Side-chain requirements of a minibinder against a Holliday junction resolvase

The target was a Holliday junction resolvase, an enzyme that cleaves four-way DNA junctions. Its site comprised the end of a helix near the N-terminus and the loop that follows.

Target sequence: MGKAQREKGKRGERELANYLRDYGYDCRRGQQYSGSNGDADVVGLPGIHIECKRVERLNIYDAIQQAINDTQAEQLPAGKEIYPAVFHRRNRGSWLATMRLEDWINLYREWDAGRQGG

Starting minibinder, 77 residues: GEIEAKALEIYQRNAAYAERRIRRRARREGWSPEETRRRLAEAFGLLYEAFELYVTYGPDDEEASIARAALVREALQ

Predicted complex (target, then binder):
Amino acid sequence: MGKAQREKGKRGERELANYLRDYGYDCRRGQQYSGSNGDADVVGLPGIHIECKRVERLNIYDAIQQAINDTQAEQLPAGKEIYPAVFHRRNRGSWLATMRLEDWINLYREWDAGRQGG
Amino acid sequence: GEIEAKALEIYQRNAAYAERRIRRRARREGWSPEETRRRLAEAFGLLYEAFELYVTYGPDDEEASIARAALVREALQ
């Protein structure tokens, strides 16, 4: 990976943090933590371990596997659950989120129950 | 301008979400129409402050961005 691509990756993490802050989440780039084992690329979105990919071509299955592995390496308090997710975009593209379907369904069930109970 | 248009887009998205949450809670907890309107006004006021910060300081000012996140979070509580 060349220097220009690494800088685009770092810029992408900053872009994503800014984007999520507009929704009210105090998100920041995760590289500020000196412990490298399992740290998310962007931190501050509760319940989600974020892998950030700012690339023109994405291997989705490799990216989600990386997010899964890093989430498993993260040391969480007992009873906490965190879902791996890849947040990604290319030039001129919107941010997209990719999750394992089993994790997405858990989120969907909560959303669905909430609007039916409302 | 383009900054104002983007700020308005962000405001409208957050306001729509805040309204859905507040009305859902109003139904669940049995709030009067007056109480519901008051809570909507409070949330929209906080979101308008975030809009003003976006217009004043732009999207890339980190301290303003953090302040806007806090205002949006409070509006959605």

All structures and binding effects described here were predicted by computation, not measured.

In the starting design, the binder's first helix placed Ile10 against target Asp22, while Arg13 hydrogen-bonded to target Tyr23 and Asn14 to the Asp22 backbone. Further along, binder Arg24 rested on target Gly118. From the third helix, Ser65, Ile66 and Ala69 met target Arg21, Arg68 formed a salt bridge with target Asp22, and Ala69, Val72 and Arg73 gathered around target Gly24. Each mutant was built on and compared with the incumbent, the best design up to that point.

The binder mutant Ile66Ser+Ala69Ser scored below the starting design. Both third-helix residues had lain against target Arg21, with Ala69 also meeting Gly24, and the mutant could not be placed reliably. Hydroxyl groups may have suited these close contacts less well than nonpolar side chains, although the two effects were not separated.

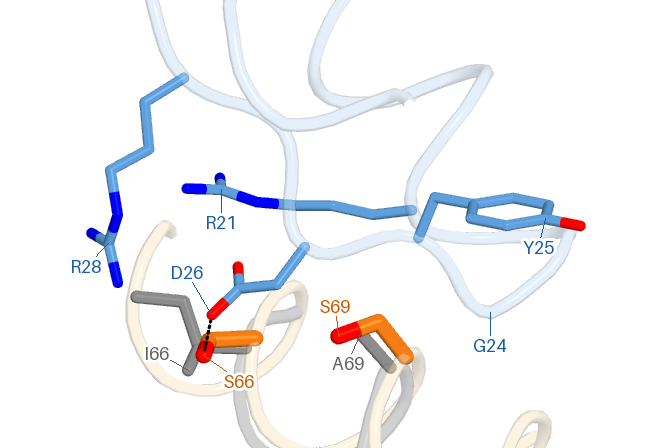
Ile66Ser+Ala69Ser near target Arg21 and Gly24, with old side chains in gray, new ones in orange and target residues in blue. Dashes in these pictures mark polar contacts in a single prediction; the text counts only contacts that most of the models share.

Ser65Arg+Arg68Gln was inferior by the score. It replaced the hydroxyl bonded to target Arg21 with a long cation and removed the charge paired with target Asp22. No dependable complex emerged, so repulsion and a lost salt bridge were only plausible explanations.

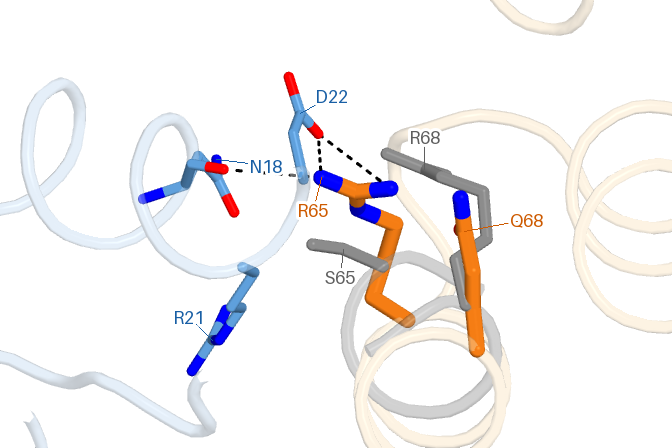
Ser65Arg+Arg68Gln beside target Asn18, Arg21 and Asp22.

The calculation strongly disfavored Ile10Val+Val72Arg. Binder Ile10 had leaned on target Asp22, and Val72 on target Tyr23 and Gly24. The new arrangement was uncertain, but shortening one nonpolar side chain while making the other long and charged could have spoiled the fit around the end of the target helix.

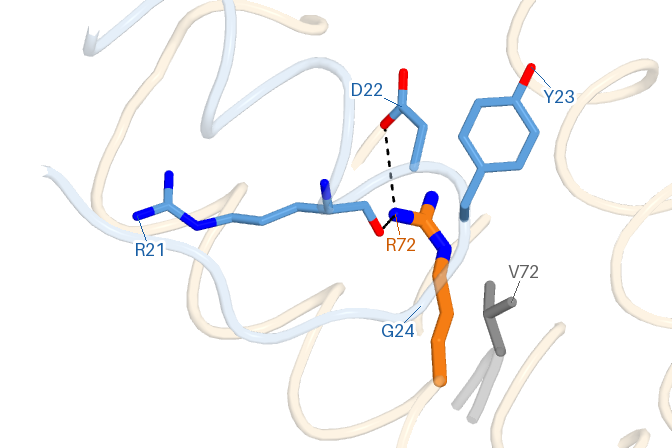
Val72Arg facing target Arg21, Asp22, Tyr23 and Gly24.

Arg13Ile, in the first helix, was predicted to diminish binding greatly. Isoleucine cannot supply the hydrogen bond that arginine had made to target Tyr23. The mutant had no well-defined position on the target, suggesting that the starting interface relied on that bond or on arginine's reach.

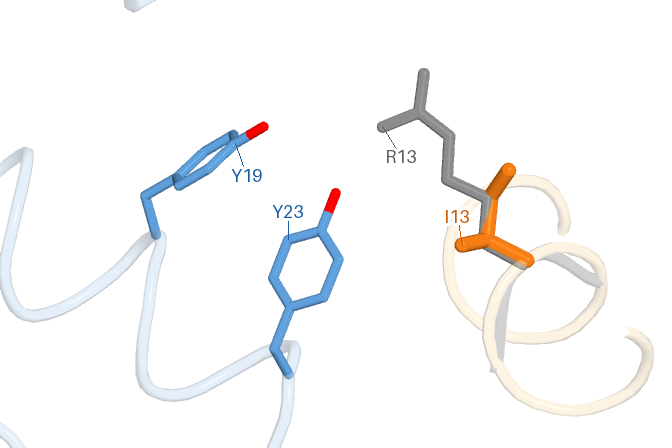
Arg13Ile laid onto the earlier design's pose, near target Tyr19 and Tyr23.

Arg68Asn scored far below the incumbent, and its binding geometry was unresolved. Asparagine is neutral and much shorter than arginine, so it could not reproduce the salt bridge to target Asp22. As a single substitution, it pointed to Arg68 as an important anchor.

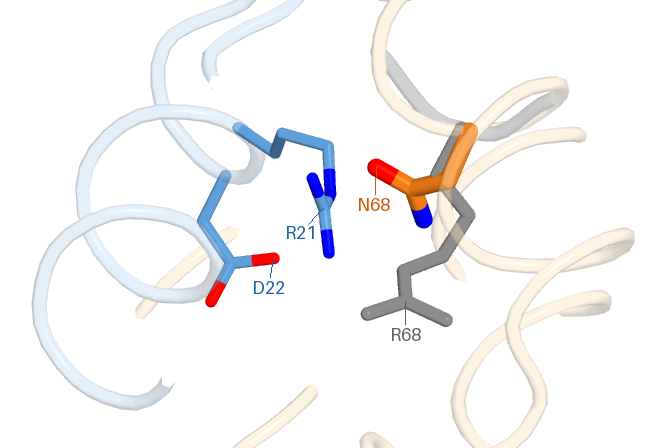
Arg68Asn superimposed on the earlier design's pose, with target Arg21 and Asp22.

Arg27Glu was predicted to be harmful. This first-helix arginine had only grazed Gly118 at the target's C-terminus, and the mutant gave no trustworthy placement. So marginal a contact did not explain the result.

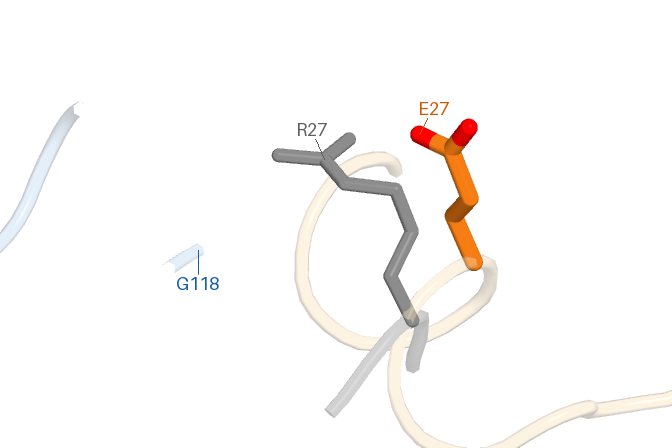
Arg27Glu near target Gly118.

Glu62Gln was disfavored by the calculation. At this third-helix position, glutamate and glutamine alike just brushed target Arg21. The contacts thus showed no cause, though neutralizing the acid may have weakened its attraction to the arginine.

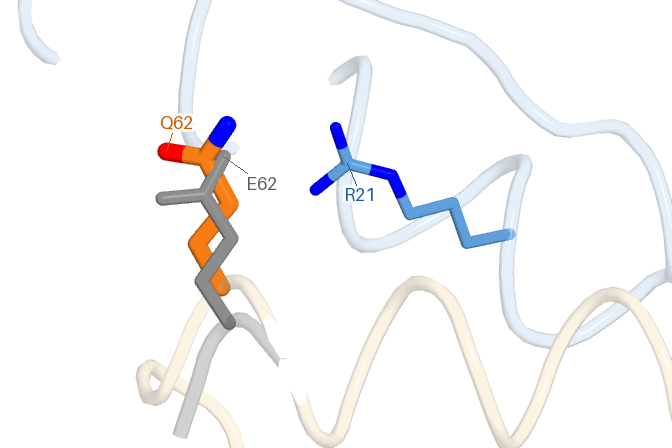
Glu62Gln beside target Arg21.

Ala69Gly scored far above the starting design and became the incumbent. Alanine had pressed against target Arg21 and Gly24, whereas glycine scarcely reached them. New contacts appeared between binder Tyr54 and target Asp22, binder Ser65 and target Asn18, and binder Arg73 and target Asp26. Meanwhile, binder Arg13 lost its hydrogen bond to target Tyr23, and binder Arg24 left target Gly118. Glycine usually costs helix stability, but removing the methyl group apparently let the third helix settle more snugly onto the site.

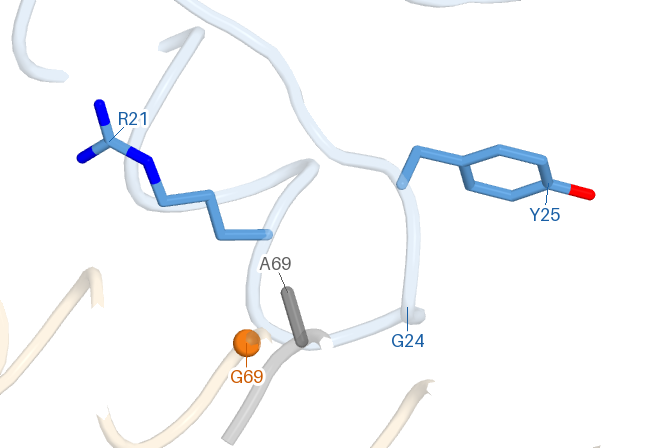
Ala69Gly opposite target Arg21, Gly24 and Tyr25.

Gly45Ser, made on the Gly69 design, was predicted to be harmless, scoring about level with it. Neither residue at this second-helix position kept a consistent contact with the target, which fitted the neutral result. The substitution was not retained.

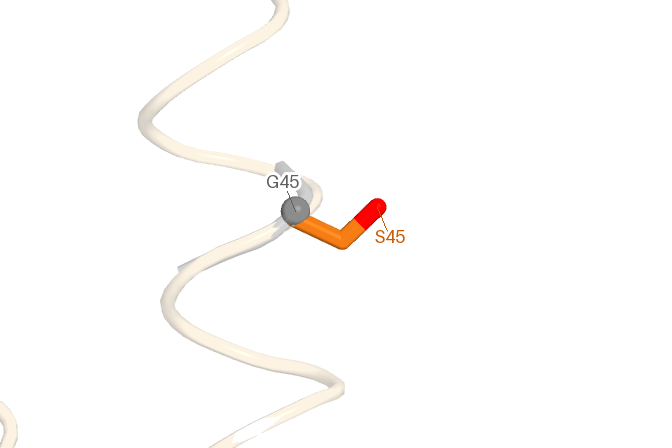
Gly45Ser, with no target residue close enough to be drawn.

Gly69Ser was inferior to the incumbent by the score. Serine restored close contact with target Arg21 and Gly24, and the hydrogen bond from binder Arg13 to target Tyr23 returned, but the contacts recently gained by binder Tyr54, Ser65 and Arg73 disappeared. This reversal supported the inference that even a small side chain here acted as a wedge between the proteins.

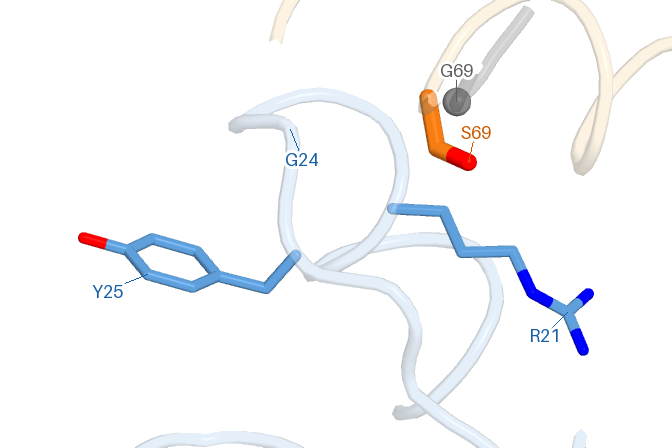
Gly69Ser opposite target Arg21, Gly24 and Tyr25.

For Asn14His+Ser65Arg, predicted binding was sharply diminished. In the incumbent, binder Asn14 hydrogen-bonded to the backbone of target Asp22, and Ser65 to both target Asn18 and Arg21. The mutant yielded no credible complex, perhaps because larger side chains could not fit where these compact polar groups had sat.

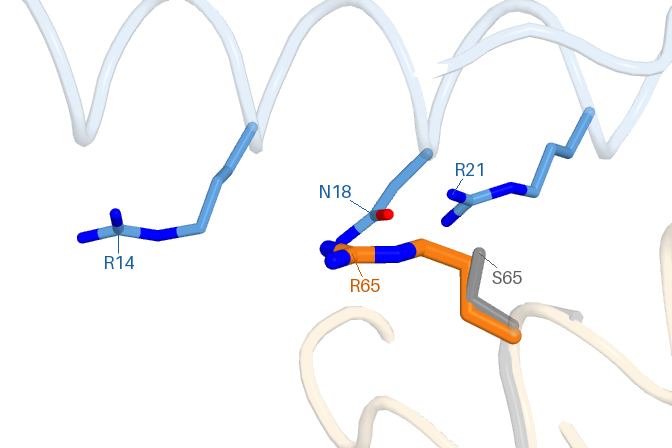
Ser65Arg laid onto the earlier design's pose, near target Arg14, Asn18 and Arg21.

Arg13Ala+Arg68Glu was heavily disfavored, and its orientation on the target remained uncertain. Alanine removed most of the side chain lying on target Tyr23, while glutamate put a negative charge where arginine had paired with target Asp22. Either change could have contributed.

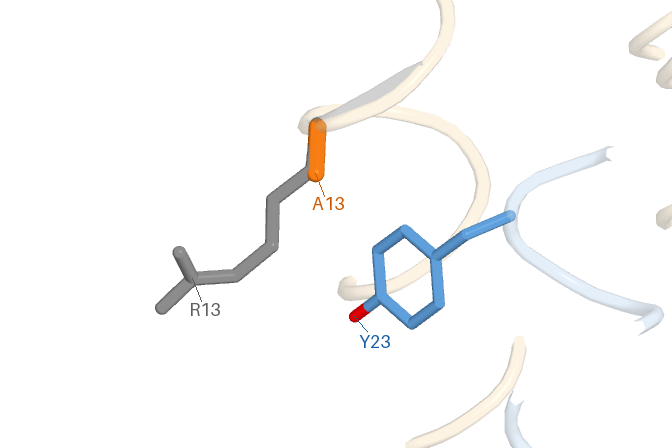
Arg13Ala superimposed on the earlier design's pose, beside target Tyr23.

Pro59Leu+Glu62Leu was far inferior by the score. The backbone of Pro59, in a binder loop, had hydrogen-bonded to target Asn18, and in this incumbent Glu62 formed a salt bridge with target Arg21. The leucines could not be located with confidence, but loss of the charge, loosening of the loop, or both may have been responsible.

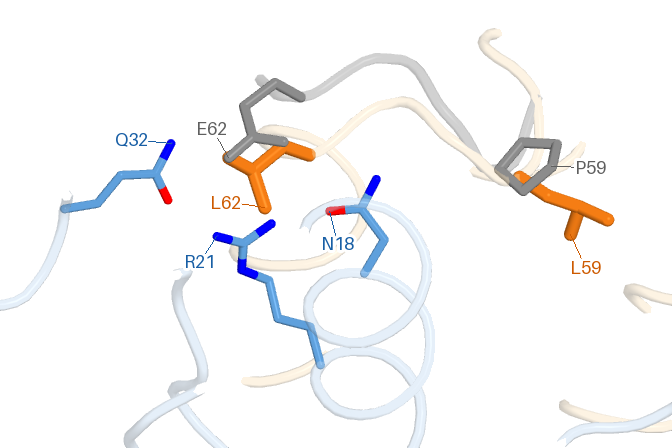
Pro59Leu+Glu62Leu laid onto the earlier design's pose, with target Asn18, Arg21 and Gln32.

Arg68Met was predicted to be very harmful. Methionine still lay against target Asp22 but could not form the salt bridge. Although binder Arg13 regained its hydrogen bond to target Tyr23, Tyr54 lost contact with target Asp22, Glu62 its salt bridge to target Arg21, and Ser65 its hydrogen bond to target Asn18. Together with Arg68Asn, this suggested that neither length nor polarity alone sufficed, and that the charge pair helped hold neighboring contacts in register.

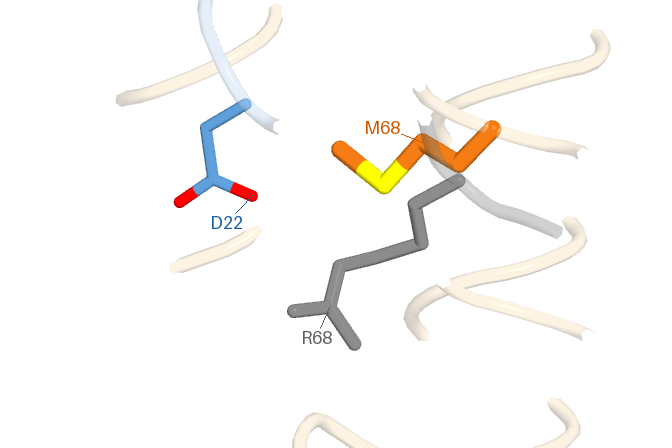
Arg68Met beside target Asp22.

Ser65Gln+Ile66Gln scored far below the incumbent. Serine had bonded to target Asn18 and Arg21, with isoleucine flanking the same arginine, and the mutant had no convincing binding mode. Glutamine can also make hydrogen bonds, but may have been too long for position 65, a possibility this pair did not isolate.

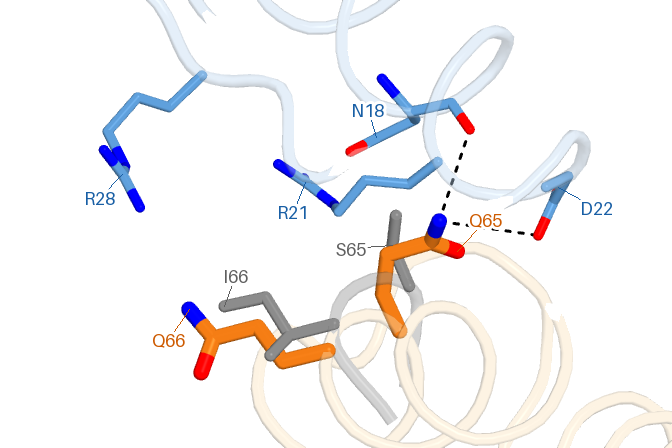
Ser65Gln+Ile66Gln near target Asn18, Arg21, Asp22 and Arg28.

Arg13Ile+Ile66Gln was predicted to boost binding, and both substitutions were carried forward. Ile13 rested on target Tyr23 and Gln66 on target Arg21, as their predecessors had, so the contacts did not explain the gain and neither substitution could be credited alone. Arg13Ile had been strongly disfavored in the starting design, and was perhaps tolerated now because the Gly69 interface no longer used arginine's hydrogen bond. The acceptance of Gln66 also made Ser65Gln the likelier liability in the preceding mutant.

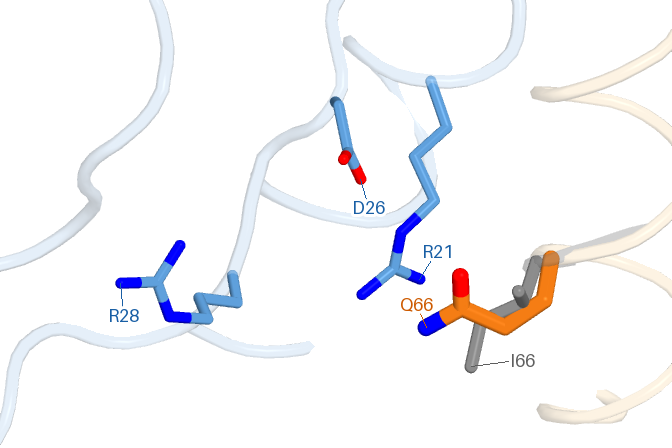
Ile66Gln near target Arg21, Asp26 and Arg28.

The best design overall was therefore Arg13Ile+Ile66Gln+Ala69Gly, which scored far above the start and had a confidently predicted interface.

Final sequence: GEIEAKALEIYQINAAYAERRIRRRARREGWSPEETRRRLAEAFGLLYEAFELYVTYGPDDEEASQARGALVREALQ

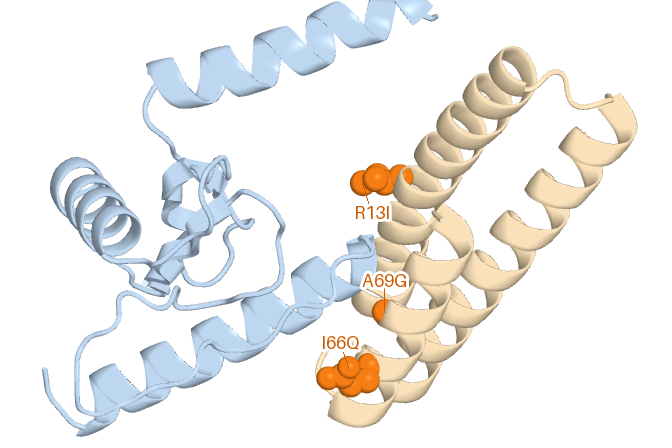
The final complex, with the target in pale blue, the binder in pale orange and side chains that differ from the start as orange spheres.

Taken together, the predictions favored a binder that met the target's adjacent charges with their opposites: Arg68 against target Asp22 and Glu62 against target Arg21. They also favored glycine at binder position 69, where the third helix passed closely over target Arg21 and Gly24. A compact serine at 65, bonded to target Asn18 and Arg21, appeared preferable to longer residues, though it was only replaced in double mutants.

Around this core, the best model used binder Ile10 and Tyr54 to flank target Asp22, Asn14 to bond to its backbone, Val72 to cover target Asp22 through Gly24, and Arg73 to pair with target Asp26. These roles were not tested individually. Binder positions 13 and 66 allowed some variation, with isoleucine and glutamine favored together once Gly69 was present. The calculation disfavored neutralizing either central charge or placing even a small side chain at 69, as well as the combinations that introduced bulk at 65 or 72.